# Redesigning a minibinder against protein E6H16_05285

Our target was the archaeal protein E6H16_05285.

Target sequence: MTTDPTGKMLTIDQGALLVKKTRQGIETHLDNHRNYDPGPSDGSELWSKRGVFVTITSNGTGTLRGCIGNPQPQHPLIVEAIQAGILAATSDPRFNPITLLEFRLKDCLELTVLSPLEEIHANSVAELKDLVVVGRHGLIVDGYGQSGLLLPQVAVDEGFDEEDFVTNCCLKAGLPPDAWLSGGVKLSRFTGQIFSEEAPNGRTVNKSLDGQR

Starting binder: RFLFDLKVEPFPDDEEPTEYIVIEADSDEELVEKFRQVAENAETPEQLRGRWRALYRELQAFYPNLVSDEAKDELWAIHRERMEELKEAARQ

Here is the predicted structure of the unmutated complex.
């Protein structure tokens, strides 16, 4: 097994626990707006700062019921996931709020957990092409008090090549299009892991984001 | 049978479309070939990206599972190759 030396991916057991805790948080909120306490930090990856998206779908049909995320986390992963899950269930403007009964009986959770950021160094487009895989990697730029982030799918959606992708990430941050070539700007890449319930409150399975083509 | 009514918008996409392109195809192979023609007649990288974005939106909205993964990969490869050609031409 080979792991990214700058970050740790969640194991299936950690992903399953995250899904379970997120479901408990959502159900607790839907039950009379009570607050769920995930407990104190245990130092595990669940308490590291990671971006996360929570998607709720109807079991059997796959119909979307809500999808909310925070790609630039200010809190530990488990806290961010619970908050995003509550918002996906109650506050996604595309859909009516989900009731507790529906959520328990009909709806499946899917969590997309972003990898830890990996700083990359490219001094040319040729080097950038060696480090960034369009469709797999997302990008973050940080510099001069500014920050910008683009998810992997944005590059495919917009038809960006690697240069376009980093250029637009800089523009998203309010930086010049070539800011990524300067020493005052940090460029980082990331990927994602997907953990899905097979049925409401059922077994969690791990899907590969990049293996879906 | 696929019918794509591509409303090509400039980037950012809050402006009115600048061109309309219709692709009608009876198979993945025909779709790929028709998009090749659309990509080949694009004159700038920006025009090509707009055409790709419109196509990709239609694929995701109306045909998410009807066009094979192999065809989607081929469409993307066409876009990538043509983009490189247009960017190379612009440097000269």
């Amino acid at each position: 097994m080979t792991t990214d030396p700058t970050g740790k991916m969640l194991t299936i057991d950690q992903g399953a626990l995250l899904v379970k805790k997120t479901r408990q948080g959502i159900e607790t909120h839907l039950d009379n707006h009570r607050n769920y306490d995930p407990g104190p930090s245990d130092g595990s990856e669940l308490w590291s700062k990671r971006g996360v998206f929570v998607t709720i779908t109807s079991n059997g049909t796959g119909t979307l019921r809500g999808c909310i995320g925070n790609p630039q986390p200010q809190h530990p992963l488990i806290v961010e996931a619970i908050q995003a899950g509550i918002l996906a269930a109650t506050s996604d403007p595309r859909f009516n709020p989900i009731t507790l009964l529906e959520f328990r009986l009909k709806d499946c959770l899917e969590l997309t957990v972003l990898s830890p950021l990996e700083e990359i160094h490219a001094n040319s487009v040729a080097e950038l092409k060696d480090l960034v895989v369009v469709g797999r990697h997302g990008l973050i730029v940080d510099g001069y008090g500014q920050s910008g982030l683009l998810l992997p799918q944005v590059a495919v959606d917009e038809g960006f090549d690697e240069e376009d992708f980093v250029t637009n990430c800089c523009l998203k941050a309010g930086l010049p299009p070539d800011a990524w070539l300067s020493g005052g700007v940090k460029l980082s890449r990331f990927t994602g892991q997907i953990f899905s319930e097979e049925a409401p409150n059922g077994r969690t399975v791990n899907k590969s984001l990049d293996g879906q083509r | 049978r696929f019918l794509f009514d591509l409303k090509v918008e400039p980037f950012p996409d809050d402006e009115e479309p600048t061109e309309y392109i219709v692709i009608e195809a009876d198979s993945d192979e025909e779709l790929v070939e028709k998009f090749r023609q659309v990509a080949e007649n694009a004159e700038t990288p920006e025009q090509l990206r707009g055409r790709w974005r419109a196509l990709y939106r239609e694929l995701q909205a109306f045909y998410p599972n009807l066009v094979s993964d192999e065809a989607k990969d081929e469409l993307w490869a066409i876009h990538r190759e043509r983009m490189e050609e247009l960017k190379e031409a612009a440097r000269q």

Every structure and every mutation's effect was predicted by computer, not measured.

## 1. R53W and R80Y

We began with two binder arginines: R53 on helix 2, salt-bridged to target E158, and R80 on helix 3, paired with target E162. Making both aromatic was computed to be highly unfavorable. No reliable binding pose emerged, probably because neutral rings could not replace the charge pairing, although neither mutation could be blamed individually.

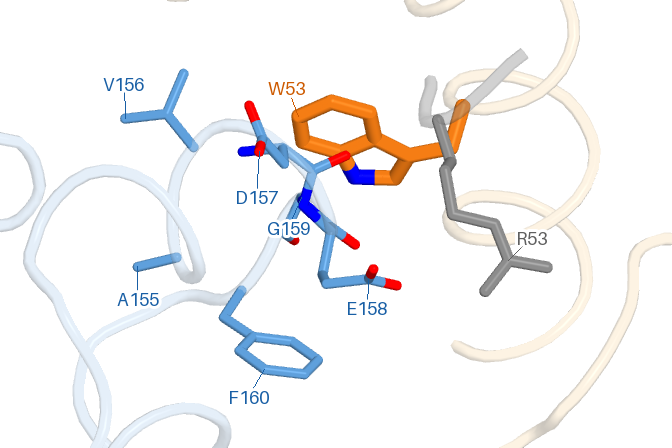
R53W overlaid on the earlier pose near target A155 to F160, with the old side chain gray, the new one orange and target residues blue. Dashes in these pictures mark polar contacts in a single prediction; a bond that most other predictions lack is treated as absent in the text.

## 2. Q60R

Further along helix 2, Q60 had no lasting contact with the target. Arginine here outperformed the starting design in silico. It formed a salt bridge with target D157, suggesting that a longer, positive side chain could reach an acid that glutamine had left unused. This mutant became the baseline.

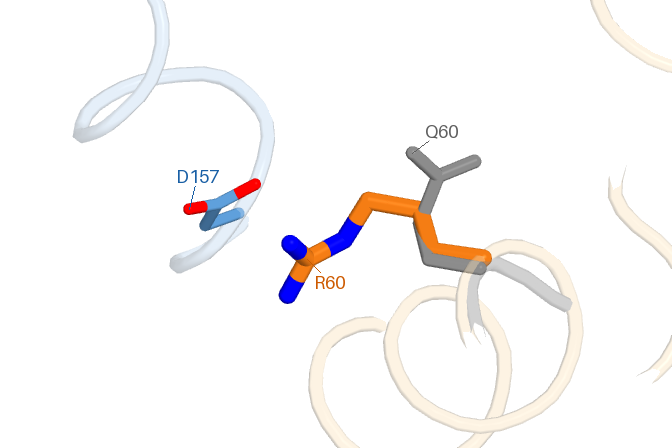
Q60R beside target D157.

## 3. R60E

What if that arginine, now paired with target D157, became glutamate? The reversal was expected to hurt, so R60 stayed. The binder could no longer be placed with confidence, plausibly because an attraction had become a repulsion between carboxylates.

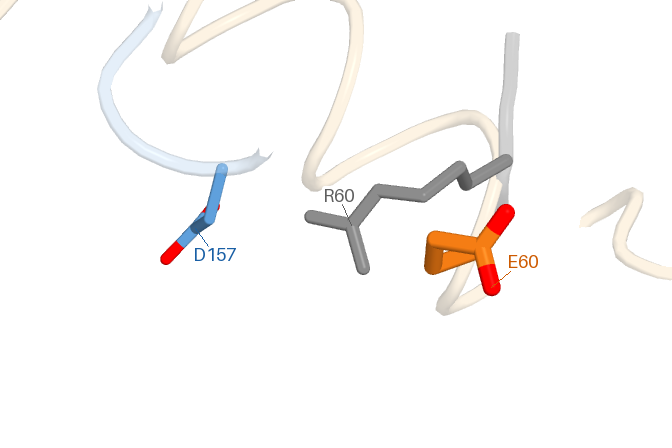
R60E beside target D157.

## 4. N41E and M83L

On helix 1, N41 had no regular target partner, while M83 on helix 3 only grazed target G159 and D161. Together, these mutations were computed to be strongly favorable, and both entered the baseline. Binder L83 and R80 now rested against target D161, while E41 stayed uninvolved. The compact, branched leucine may have seated helix 3 better, but it was never tested alone.

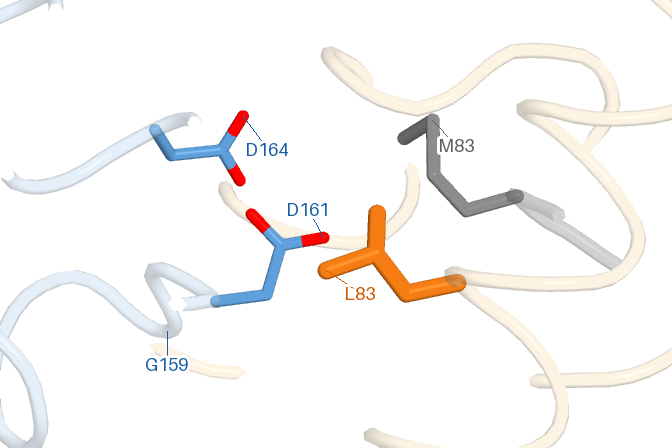
M83L with target G159, D161 and D164.

## 5. A89E

Near the end of helix 3, A89 did not engage the target. Glutamate there was computed to be roughly neutral and was not kept. It found no partner either, which probably explained the indifference.

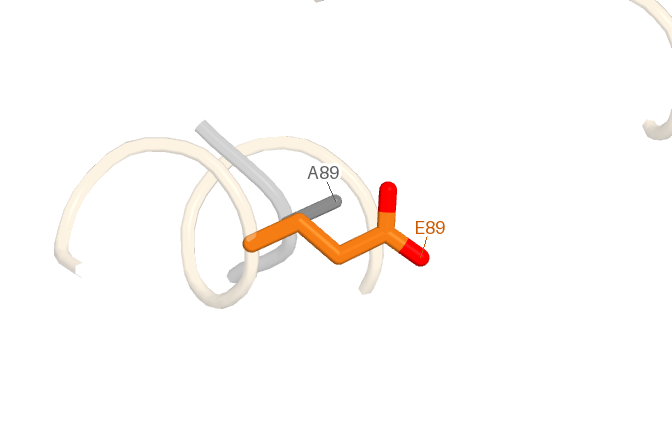
A89E, with no target residue near enough to show.

## 6. Y56R and P64W

On helix 2, Y56 lay against target V156, D157 and Q212; P64, in a binder loop, had no stable contact. This mutant underperformed in silico and was dropped. R56 made a salt bridge with target D157, W64 leaned on target R213, and the binder shifted. That movement may have outweighed the new charge pair, though either mutation could have been responsible.

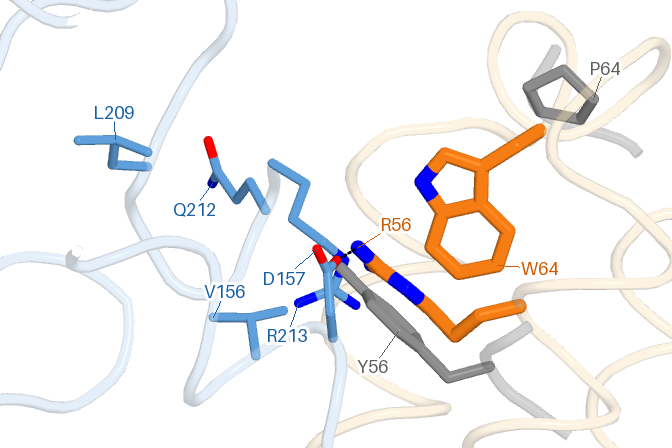
Y56R and P64W with target V156, D157, L209, Q212 and R213.

## 7. K72M and R80E

Back on helix 3, K72 brushed target Q212 and R213, while R80 touched target D161 and paired with E162. Changing both was expected to hurt badly, and the prediction gave no dependable pose. Putting an acid at position 80, facing target acids, seemed the likelier cause, although K72M also removed a positive charge.

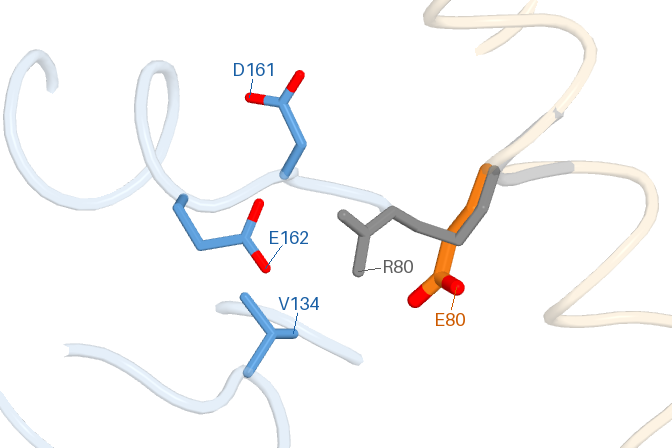
R80E overlaid on the earlier pose, with target V134, D161 and E162.

## 8. F2Y and P64W

Neither F2, on the binder's first strand, nor the loop residue P64 held on to the target. This mutant roughly matched the baseline in silico, and neither mutation was retained. Y2 made no steady contact and W64 only skimmed target D210 and G211, apparently too lightly to matter.

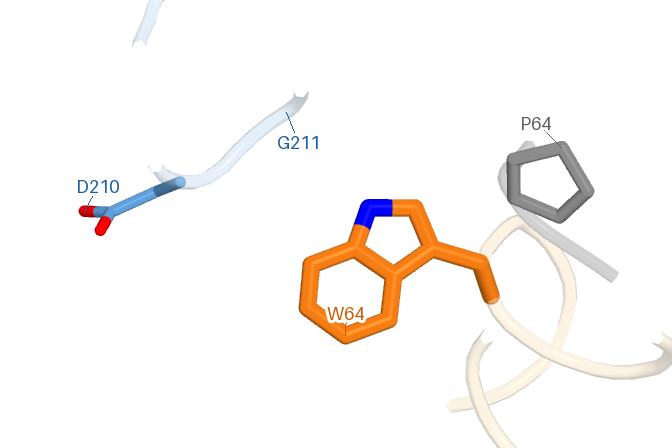
P64W near target D210 and G211.

## 9. W52Y and R80Y

On helix 2, W52 hydrogen-bonded to the backbone of target V156 and covered G159. Binder R80 still met target D161 and E162. With tyrosine at both positions, the mutant underperformed in silico by a wide margin.

Y52 kept the glycine contact but lost the backbone bond, and binder W76 lost touch with target V156. Y80 lay against target D161 and E162 and hydrogen-bonded to K129 and E162, but the salt bridge was gone. These new neutral contacts apparently could not repay the combined losses.

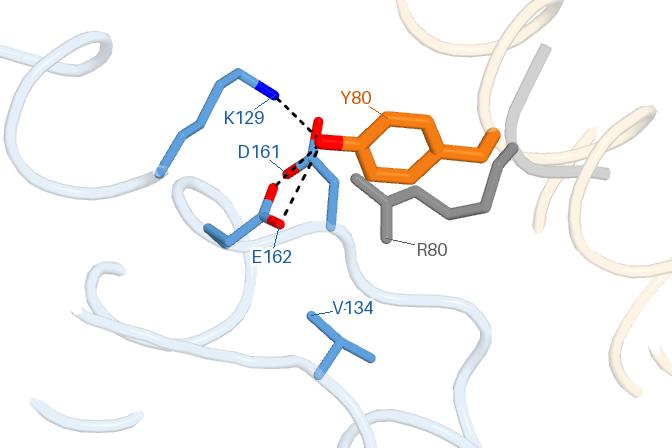
R80Y with target K129, V134, D161 and E162.

## 10. P64V and E84V

While P64 had no partner, E84 on helix 3 had mixed surroundings: a salt bridge to target K129, but a like charge nearby in target D161. Valine at both sites was computed to be unfavorable. Neither valine engaged the target, so the salt bridge may have been worth more than the repulsion cost. Losing the loop's rigid proline could also have contributed.

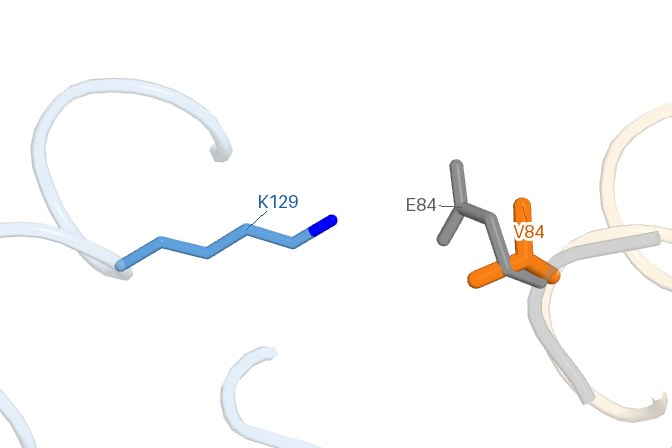
E84V near target K129.

## 11. R60Q and W76Y

Binder R60 paired with target D157, and W76 on helix 3 nestled against target V134, V156 and G159. Replacing both was expected to hurt. Q60 lost the salt bridge, although binder R57 picked up the same acid, and Y76 only grazed target V134, F160 and Q212. The smaller ring probably covered this nonpolar patch less well, but the mutant also undid an earlier gain.

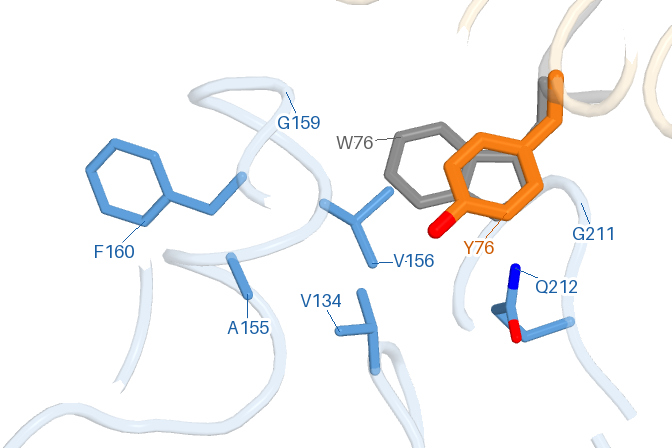
W76Y among target residues including V134, V156, G159, F160 and Q212.

## 12. D13G and Y56R

In a binder loop, D13 had no persistent target contact, while Y56 still rested on target V156, D157 and Q212. This pair was expected to help, and both mutations joined the baseline.

R56 lay along target D157, formed a salt bridge with it, and hydrogen-bonded to the backbone of target G211 and Q212. Binder R49 lost its contact with target F160. Arginine's ability to serve an acid and backbone carbonyls at once offered a likely explanation, although D13G may have contributed through charge or loop flexibility.

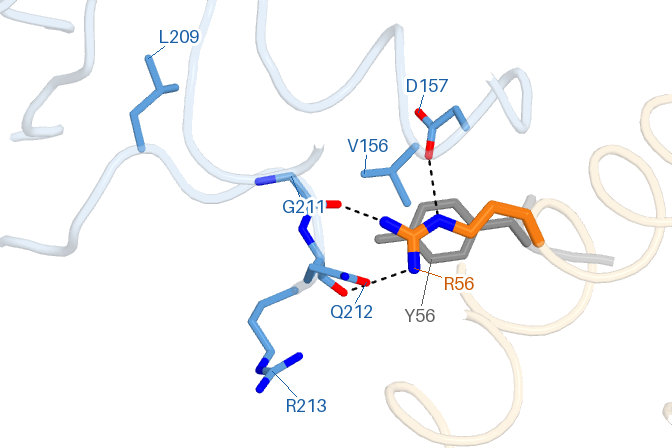
Y56R among target residues including V156, D157, G211 and Q212.

## 13. Q37E and P64W

Both Q37 on helix 1 and P64 lacked a steady target partner. The double mutant underperformed the new baseline in silico. E37 stayed uninvolved, W64 brushed target R213, and the pose moved. Binder F11 gained contact with target F160 and N168, and binder R49 with F160. However, R56 no longer lay against target D157, nor W76 against target Q212, which was possibly a poor trade.

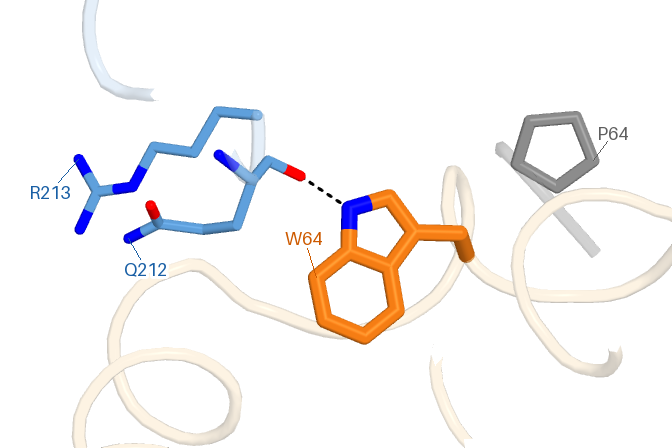
P64W near target Q212 and R213.

## 14. H79M and E84Q

On helix 3, H79 touched target G159 and hydrogen-bonded to its backbone, while E84 paired with target K129. These substitutions were computed to be unfavorable. M79 kept the contact without the hydrogen bond, and Q84 found no partner. Binder R49 and W52 slipped off target G159, and R80 off target D161. A new hydrogen bond from binder D73 to target Q212 seemingly fell short of compensating.

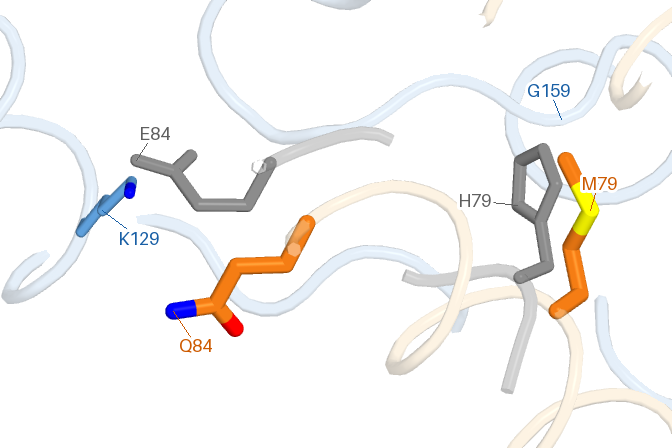
H79M and E84Q with target K129 and G159.

## 15. P64W

What did tryptophan do by itself in place of the unengaged P64? It was expected to hurt. W64 pressed on target R213 and the binder moved; binder D69 lost its salt bridge to that arginine, and R56 its bond to the backbone of target G211. Binder L3 gained a contact with target N70.

The bulky ring probably disturbed a better arrangement. Each mutant in which W64 reached target R213 shifted and underperformed, whereas the one in which it only skimmed target D210 and G211 was neutral.

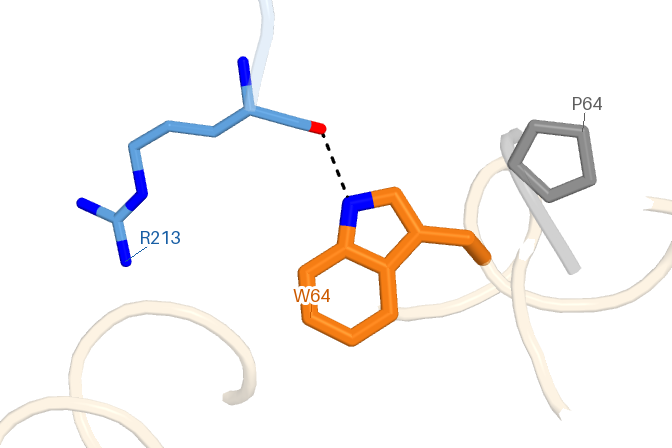
P64W beside target R213.

## 16. E84N and K87S

Late in helix 3, E84 paired with target K129, and K87 bridged the target's acidic cluster of D161, E163 and D164. Short, neutral replacements were computed to be very unfavorable. N84 scarcely reached target K129, and S87 scarcely reached target D161. Since the other mutants lacking E84 had suffered less, losing the lysine probably added to the damage, though no mutant isolated it.

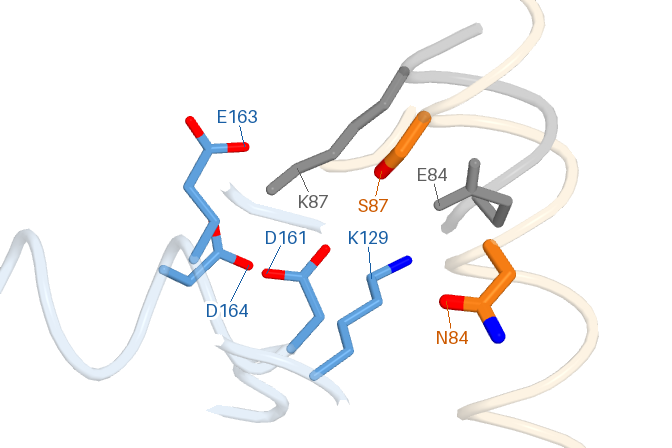
K87S and E84N with target K129, D161, E163 and D164.

## 17. L3V

On the first strand, L3 made no consistent target contact. Valine was expected neither to help nor to hurt, and the baseline stood. V3 was equally uninvolved, and although R56 lost its bond to the backbone of target Q212, that loss seemed tolerable.

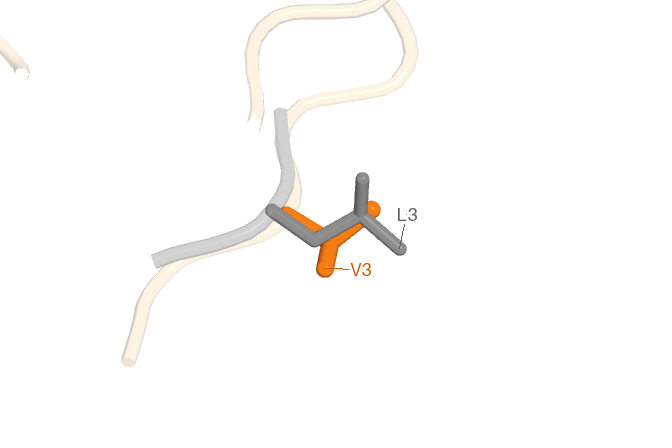
L3V, with no target residue close enough to draw.

## What the predictions favored

The best design carried D13G, N41E, Y56R, Q60R and M83L. It far outperformed the starting binder in silico, with a confidently predicted interface.

Final binder: RFLFDLKVEPFPGDEEPTEYIVIEADSDEELVEKFRQVAEEAETPEQLRGRWRALRRELRAFYPNLVSDEAKDELWAIHRERLEELKEAARQ

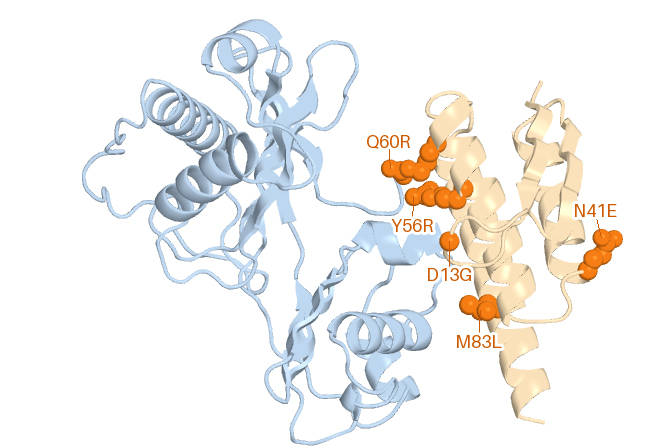
The final complex, with the target pale blue, the binder pale orange and side chains that differ from the start as orange spheres.

So what did this target want? Above all, the predictions favored long, positive side chains facing its acidic stretch. On helix 2, R49, R53 and R56 paired with target D164, E158 and D157, respectively. On helix 3, R80 met target E162, and K87 met target D161, E163 and D164. R60 was favorable when introduced, although its salt bridge was not among the final contacts. Acids belonged opposite the target's bases: binder D69 and D73 at target R213, and binder E84 at target K129.

Amid those charges, the favored designs set rings against the target's V134, V156 and G159, where glycine leaves the backbone accessible. Binder W76 supplied a broad nonpolar surface, while W52 and H79 combined close packing with hydrogen bonds to the target backbone. Nearby, a compact leucine at binder position 83 fitted against target D161. Most of these preferences were inferred from paired mutations or from contacts alone.

The predictions argued against acids at binder positions 60 and 80, tryptophan at 64, and combinations that removed salt bridges, shrank the tryptophans or gave up the backbone bonds of W52 and H79.